How does a small protein grip a surface where aromatic rings sit among arginines, acids and other polar groups? It has to cover the rings while giving the polar groups partners to replace the water they lose. That is the problem posed by this site on an RNA-binding protein from Actinomycetes, whose sequence here may represent a single domain.

Target sequence: MNDYSWPAHGDRLAERAAQCWPDTLSTLPIGSRVTGEVIGRRRFGVFVRINEAPGAMGLAELTSMPRDATLPAVGTAVQGTVIEHAAHNHQVRLRLLPR

The starting design, a 94-residue minibinder: SEAAEKLLRLVKAAKGVVGSPESKKAMERVVQIYGKDRSKFSDYDWEEILELAEKMDEADMEHFIKALEKQDDAYGNAAAEVVRSVLDDAIAAQ

Modelled complex:
Amino acid sequence: MNDYSWPAHGDRLAERAAQCWPDTLSTLPIGSRVTGEVIGRRRFGVFVRINEAPGAMGLAELTSMPRDATLPAVGTAVQGTVIEHAAHNHQVRLRLLPR
Amino acid sequence: SEAAEKLLRLVKAAKGVVGSPESKKAMERVVQIYGKDRSKFSDYDWEEILELAEKMDEADMEHFIKALEKQDDAYGNAAAEVVRSVLDDAIAAQ
């Protein structure tokens, strides 16, 4: 069965992402390679804690994945590249690298 | 928006779609969300699409998925996959 969950403490994570946004932009420019862990899994994508900027909120959406991609489970170690800074909700959009 | 108008025309062109008023209202709301500026699209918009898909009749979901796939872009394909996941769960629950 597919296990879907929002990240634990999501409101606090969103507040931290907003507070850290300037540092995140300087630390994680578009094109940078990151490592992280899946902390939330929804039908539209996975939320990622980014090791290189722990205050940031990463999101890898289905829009950046091959059709029929399998979303990694919560707890999975992932690597990705930064493809977009979503300033309106302070999220770093990621394209995940293959296993 | 142009993308939302194109999607709505595709949905309307499908004769034989049988749906409750609630199902049709949900599809129309998803079309409105789909037309949103992509730079302002968020995880809350995806969640609303999910909740609306749960209100659609199964035949309406099937039709809508095909219309979304005809948009021929990453957003249309992703939205189609989201609605398909709802449809698949509904079928499995029968």

All structures and outcomes below are computed, so they are plausible predictions that no experiment has checked. Each step mutates the best design so far, called the baseline, and is compared with it.

## Step 1: D43Y

The binder's Asp43, in helix 3, rests against the target's Trp6, Phe44 and Phe47 and hydrogen-bonds to Asn89 and Gln91. Does tyrosine suit this mixed neighborhood?

Result: The calculation strongly disfavors D43Y and gives no reliable binding arrangement. The ring is probably too large for the space and unable to reproduce aspartate's hydrogen bonds.

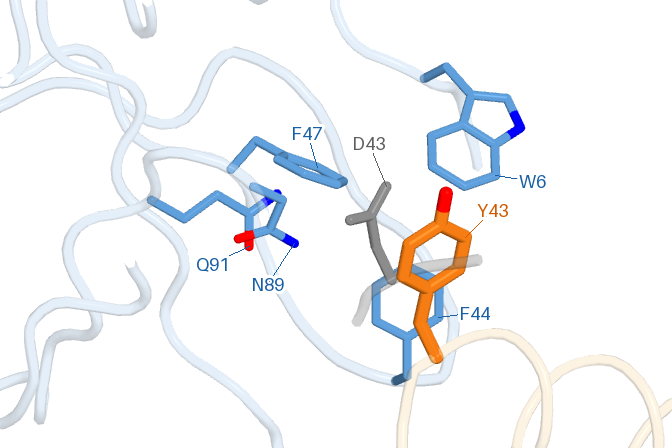
D43Y beside target Trp6, Phe44, Phe47, Asn89 and Gln91, with the old side chain gray, the new one orange and target residues blue. Dashes in these pictures mark polar contacts in a single prediction; some don't hold up in repeat predictions, and the text doesn't count them.

## Step 2: E69Q

Glu69, in the binder's helix 4, only grazes the target's Arg67. What happens when glutamine keeps its shape but removes its charge?

Result: E69Q is heavily disfavored, and the binder's placement becomes uncertain. Longer-range attraction to Arg67 may matter, but so slight a contact does not explain the loss.

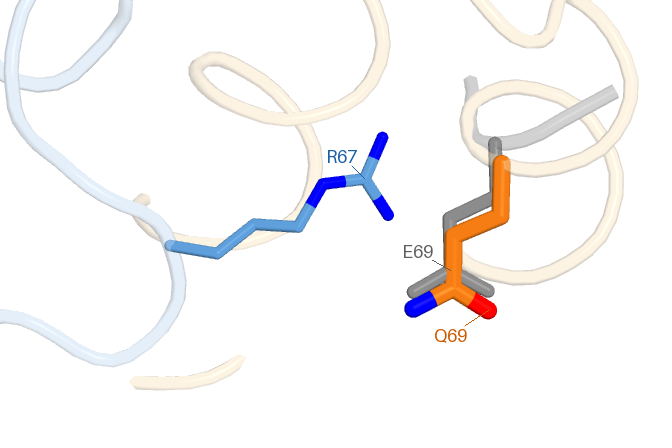
E69Q with the target's Arg67.

## Step 3: W46F

The binder's Trp46, in helix 3, lies against target Phe44 and Thr63 and hydrogen-bonds to Glu61. Can a smaller aromatic ring do the job?

Result: Phenylalanine is disfavored by a wide margin, with no dependable model of the complex. It covers less surface and lacks the indole NH that can bond to Glu61, and either difference could be responsible.

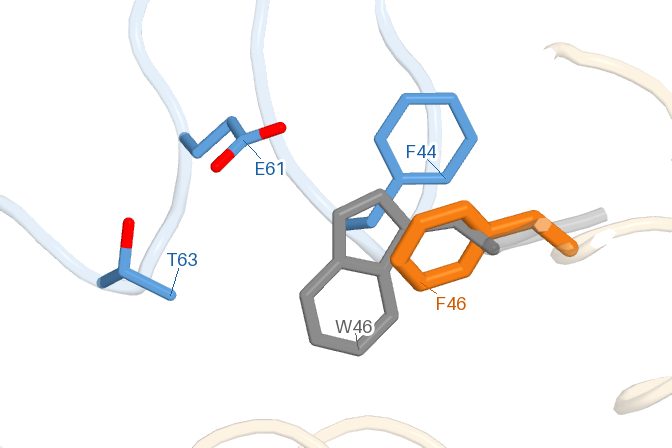
W46F laid onto the baseline's pose, with target Phe44, Glu61 and Thr63.

## Step 4: E81Q

Glu81, in the binder's helix 5, sits near another negative charge, the target's Asp68. How does a neutral amide compare?

Result: The calculation favors E81Q, which joins the baseline. Gln81 settles against target Leu62, and binder Glu47 gains contact with target Phe44. The likely benefit is relief from charge repulsion without a change in side-chain size.

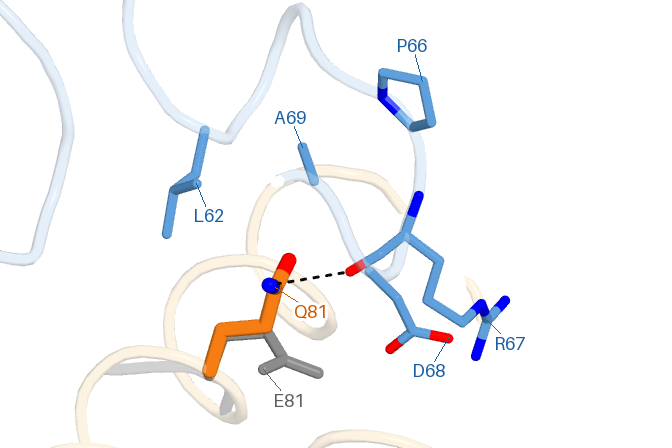
E81Q near target Leu62, Arg67, Asp68 and Ala69.

## Step 5: D72W and V86Y

The binder's loop residue Asp72 has no consistent target contact, and its Val86, in helix 5, just brushes target Arg43. Can large aromatics at both positions extend the interface?

Result: The pair is strongly disfavored, and the binder cannot be placed reliably. The sparse original contacts offer no explanation, and neither mutation can be singled out.

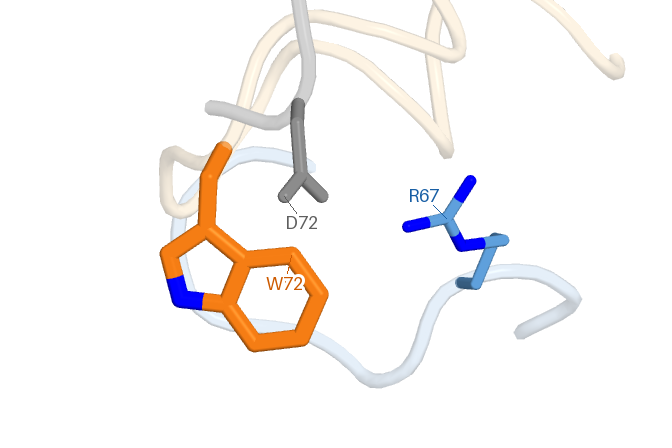
D72W superimposed on the baseline's pose, with target Arg67.

## Step 6: S85F

Ser85, in the binder's helix 5, hydrogen-bonds to the target's Arg43. Is a phenyl ring, which can stack on arginine, a useful trade?

Result: S85F is sharply disfavored, leaving no trustworthy arrangement to inspect. Losing the hydroxyl and adding bulk probably both work against a close fit with Arg43.

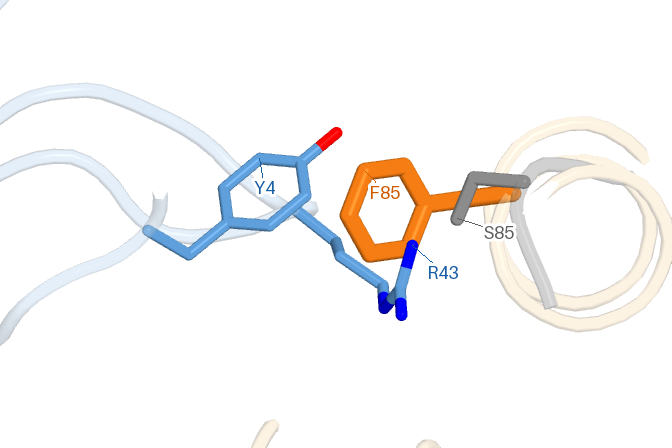
S85F laid onto the baseline's pose, beside target Tyr4 and Arg43.

## Step 7: N77H and Q81Y

In the binder's helix 5, Asn77 hydrogen-bonds to target Arg67 while Gln81 touches target Leu62. What if both amides become rings?

Result: The calculation strongly disfavors the combination. His77 touches Arg67 without the hydrogen bond, Tyr81 still meets Leu62, and binder Ala78 loses contact with target Thr63. The extra bulk may nudge the helix out of position, though each mutation's share is unknown.

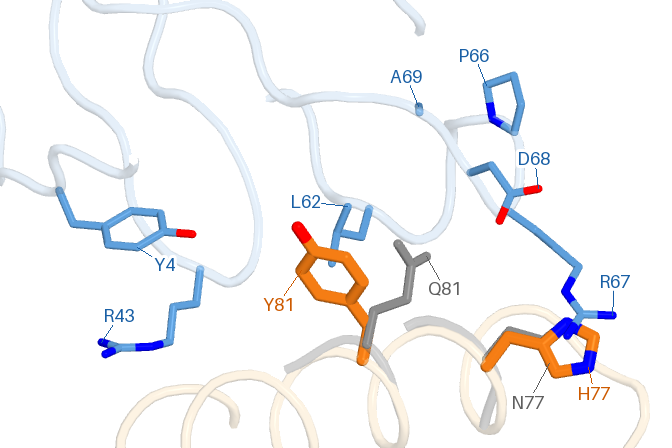
N77H and Q81Y, with target residues including Leu62, Arg67 and Asp68.

## Step 8: D43F and S85Y

Binder Asp43 now contacts target Phe44 and Phe47 and hydrogen-bonds to Asn89 and Gln91, while binder Ser85 bonds to target Arg43. Can aromatic surface stand in for these polar links?

Result: This variant is heavily disfavored and has no clear binding geometry. That fits steps 1 and 6, suggesting that both positions have little room for a ring.

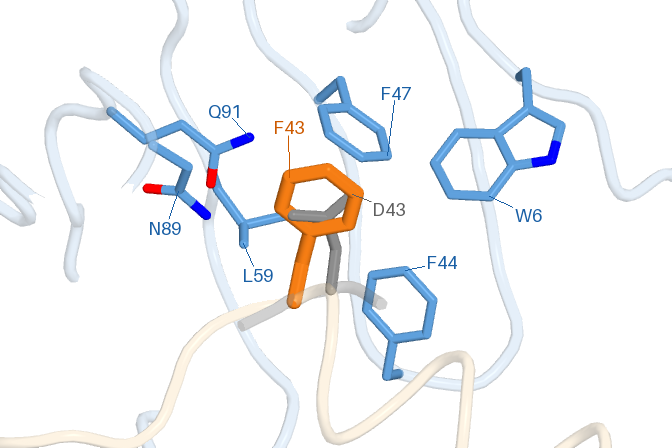
D43F among target Trp6, Phe44, Phe47, Asn89 and Gln91.

## Step 9: W46L

The binder's Trp46 spreads across target Phe44, Glu61 and Thr63, hydrogen-bonding to the glutamate. How does aliphatic leucine fare there?

Result: W46L is disfavored by a large margin, and its contacts cannot be predicted with confidence. Together with W46F, it suggests that hydrophobicity alone cannot replace tryptophan's broad face and hydrogen-bond donor.

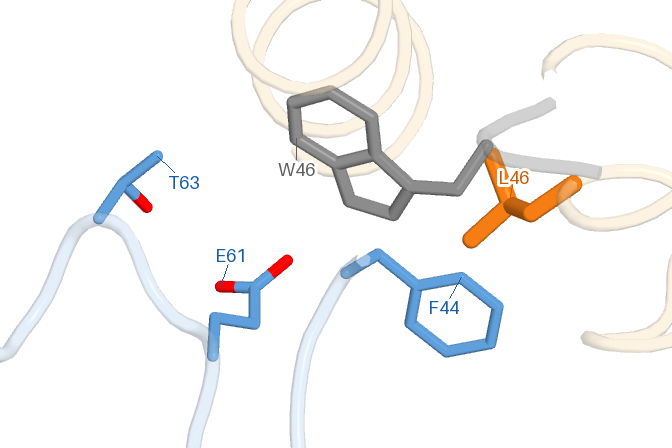
W46L with target Phe44, Glu61 and Thr63.

## Step 10: D43N and A74M

Asparagine preserves the shape of binder Asp43, which touches target Phe44 and Phe47 and bonds to Asn89 and Gln91. Methionine lengthens binder Ala74, a helix 5 residue against target Thr63. How do they do together?

Result: The calculation strongly disfavors them and does not settle on a pose. Position 43 may need a carboxylate, or methionine may crowd Thr63; this step cannot separate the two.

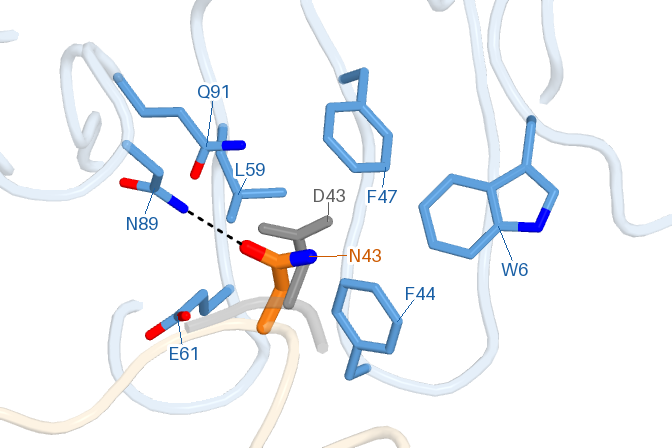
D43N near target Phe44, Phe47, Asn89 and Gln91.

## Step 11: S42D and A74D

The binder's loop residue Ser42 lightly touches target His88, Asn89 and Arg93, and its Ala74 sits against target Thr63. What does an aspartate at each position do?

Result: The pair is strongly favored, and both mutations enter the baseline. Asp42 leans on His88 and hydrogen-bonds to it, Asp74 keeps the Thr63 contact, and binder Phe41 gives up its backbone bond to His88. The new bond and added negative charge near an arginine-rich surface are plausible reasons, but neither mutation is tested alone.

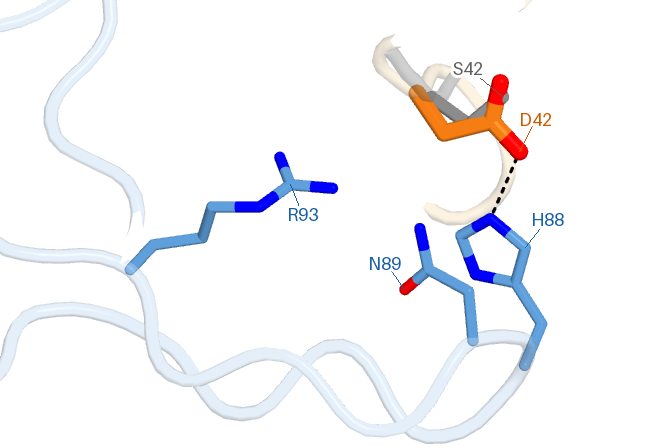
S42D with target His88, Asn89 and Arg93.

## Step 12: F41N

Phe41, in the same binder loop, hydrogen-bonds to target Arg93 through its backbone. Does swapping its side chain for asparagine matter?

Result: F41N is heavily disfavored. The backbone bond moves to target His88, while binder Asp42 loses its bond to His88, binder Asp43 its bond to Asn89, and binder Trp46 its contact with Thr63. These scattered losses suggest that the phenyl ring helps position the loop and helix 3.

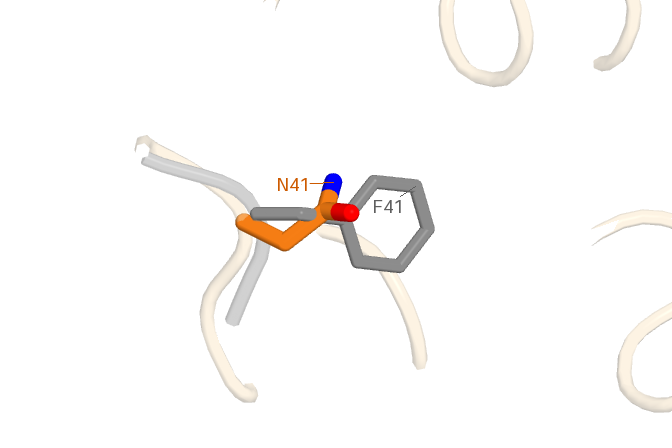
F41N, with no target residue close enough to be drawn.

## Step 13: K40A and D43S

The backbone of binder loop residue Lys40 bonds to target His88. Binder Asp43 meets target Trp6, Phe44 and Phe47 and bonds to Asn89 and Gln91. What follows from shortening both side chains?

Result: The calculation disfavors this variant by a wide margin. Ala40 only skims His88, and Ser43 retains just the Phe44 contact and the Gln91 bond. A thinner interface is the likely cause.

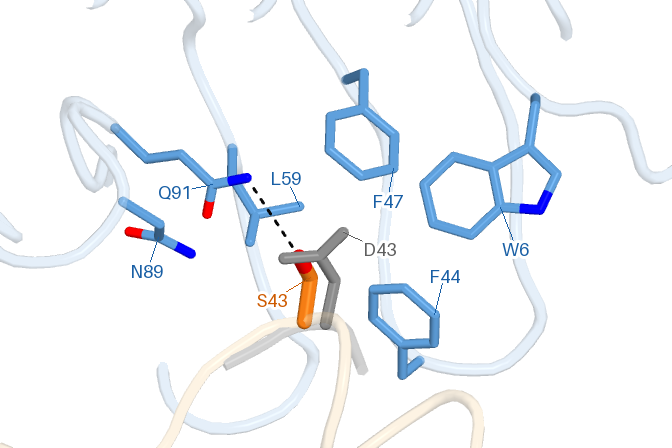
D43S from the paired mutation, with target Trp6, Phe44, Phe47, Asn89 and Gln91.

## Step 14: D43S

Here binder Lys40 stays, and only Asp43, with those same aromatic and polar partners, changes. How does serine do alone?

Result: D43S is strongly disfavored by itself. Ser43 again keeps target Phe44 and Gln91 but loses Trp6, Phe47 and Asn89, probably because it lacks aspartate's reach and carboxylate. This could account for step 13, leaving the effect of K40A unknown.

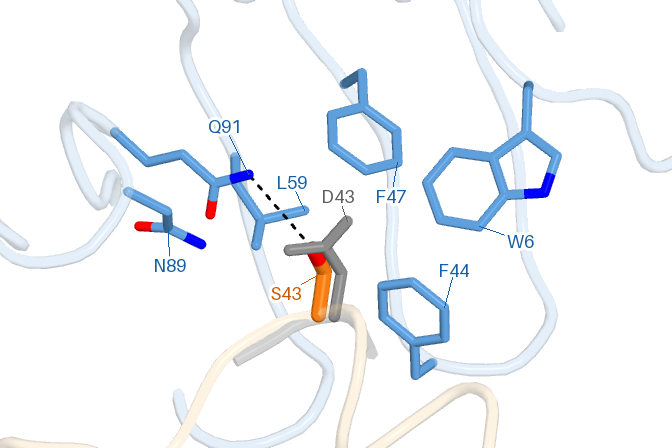
D43S alone, with target Trp6, Phe44, Phe47, Asn89 and Gln91.

## Step 15: L50E

Leu50, in the binder's helix 3, lies along the target's Arg43. What happens when this hydrophobic residue becomes an acid?

Result: L50E is favored and carried forward. Glu50 stays against Arg43 and forms salt bridges with both it and target Arg42. Binder Val82 also gains contact with Arg43, and binder Ser85 adds a hydrogen bond to target Tyr4 and a backbone bond to Arg43, although binder Glu47 loses target Phe44. Glutamate seems to preserve the packing while adding complementary charge.

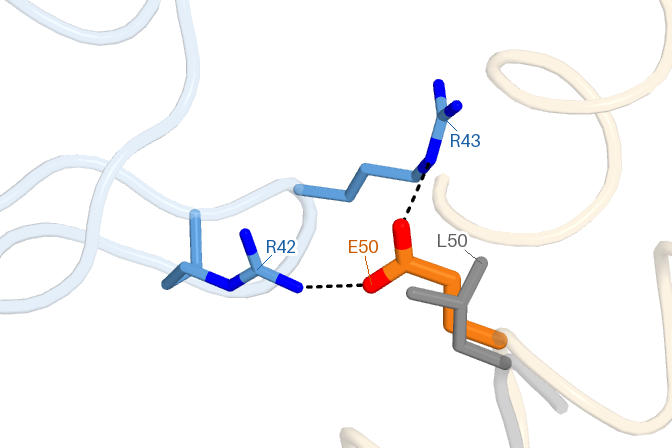
L50E with target Arg42 and Arg43.

## Step 16: D43G and A78L

Binder Asp43 contacts target Trp6, Phe44 and Phe47 and bonds to Asn89, while binder Ala78, in helix 5, touches target Leu62 and Thr63. What if one side chain disappears and the other grows?

Result: The calculation strongly disfavors the exchange. Gly43 hardly reaches Trp6 and Phe44, whereas Leu78 adds contacts with target Phe44 and Glu61. Binder Tyr44 meets Trp6 and binder Phe41 regains its backbone bond to His88, but the binder loses the hydrogen bonds from Asp42 and Trp46 and the contact from Asp74. The new packing apparently cannot offset these losses, which either mutation might cause.

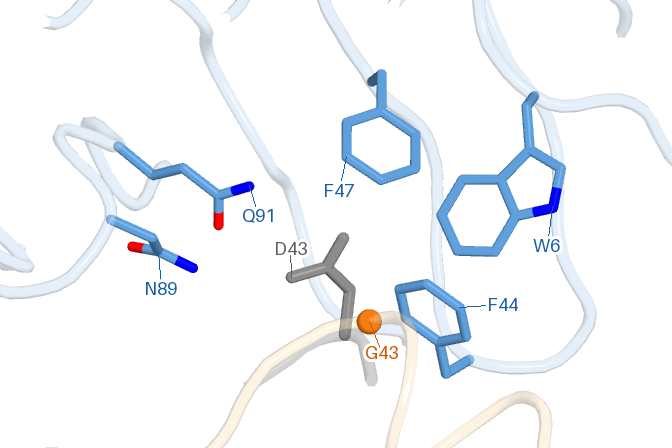
D43G with target Trp6, Phe44, Phe47, Asn89 and Gln91.

## What this target wants

The best design in the series is the baseline from step 15. It carries S42D, L50E, A74D and E81Q, is strongly favored over the start, and has a confidently predicted interface.

Final sequence: SEAAEKLLRLVKAAKGVVGSPESKKAMERVVQIYGKDRSKFDDYDWEEIEELAEKMDEADMEHFIKALEKQDDDYGNAAAQVVRSVLDDAIAAQ

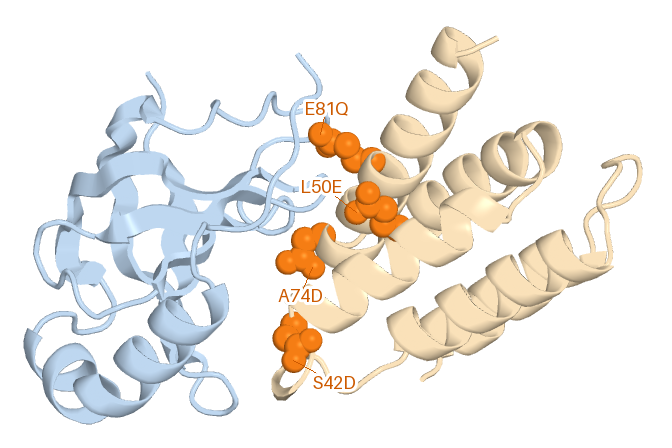
The final complex, with the target pale blue, the binder pale orange and side chains that differ from the start as orange spheres.

The predictions favor an interface built on the binder's helix 3. Position 43 calls for aspartate, which fits against the target's Trp6, Phe44 and Phe47 while bonding to Asn89. Every variant replacing it is disfavored, although only tyrosine and serine are tested alone. Position 46 calls for tryptophan, which covers target Phe44 and Thr63 and bonds to Glu61.

Around that core, the calculation prefers charge matched to the local surface: glutamate at binder position 50 facing target Arg42 and Arg43, but neutral glutamine at 81 beside target Asp68. Aspartates at binder positions 42 and 74 are favored as a pair. Helix 5 completes the modelled interface, with Tyr75 and Ala78 against target Thr63, and Val82, Ser85, Val86 and Asp89 gathered around target Arg43.

The predictions argue against trading compact hydrogen-bonding residues, such as binder Asp43 and Ser85, for bulky rings. They also favor keeping binder Phe41 and Glu69, whose side chains appear to matter despite little direct contact with the target.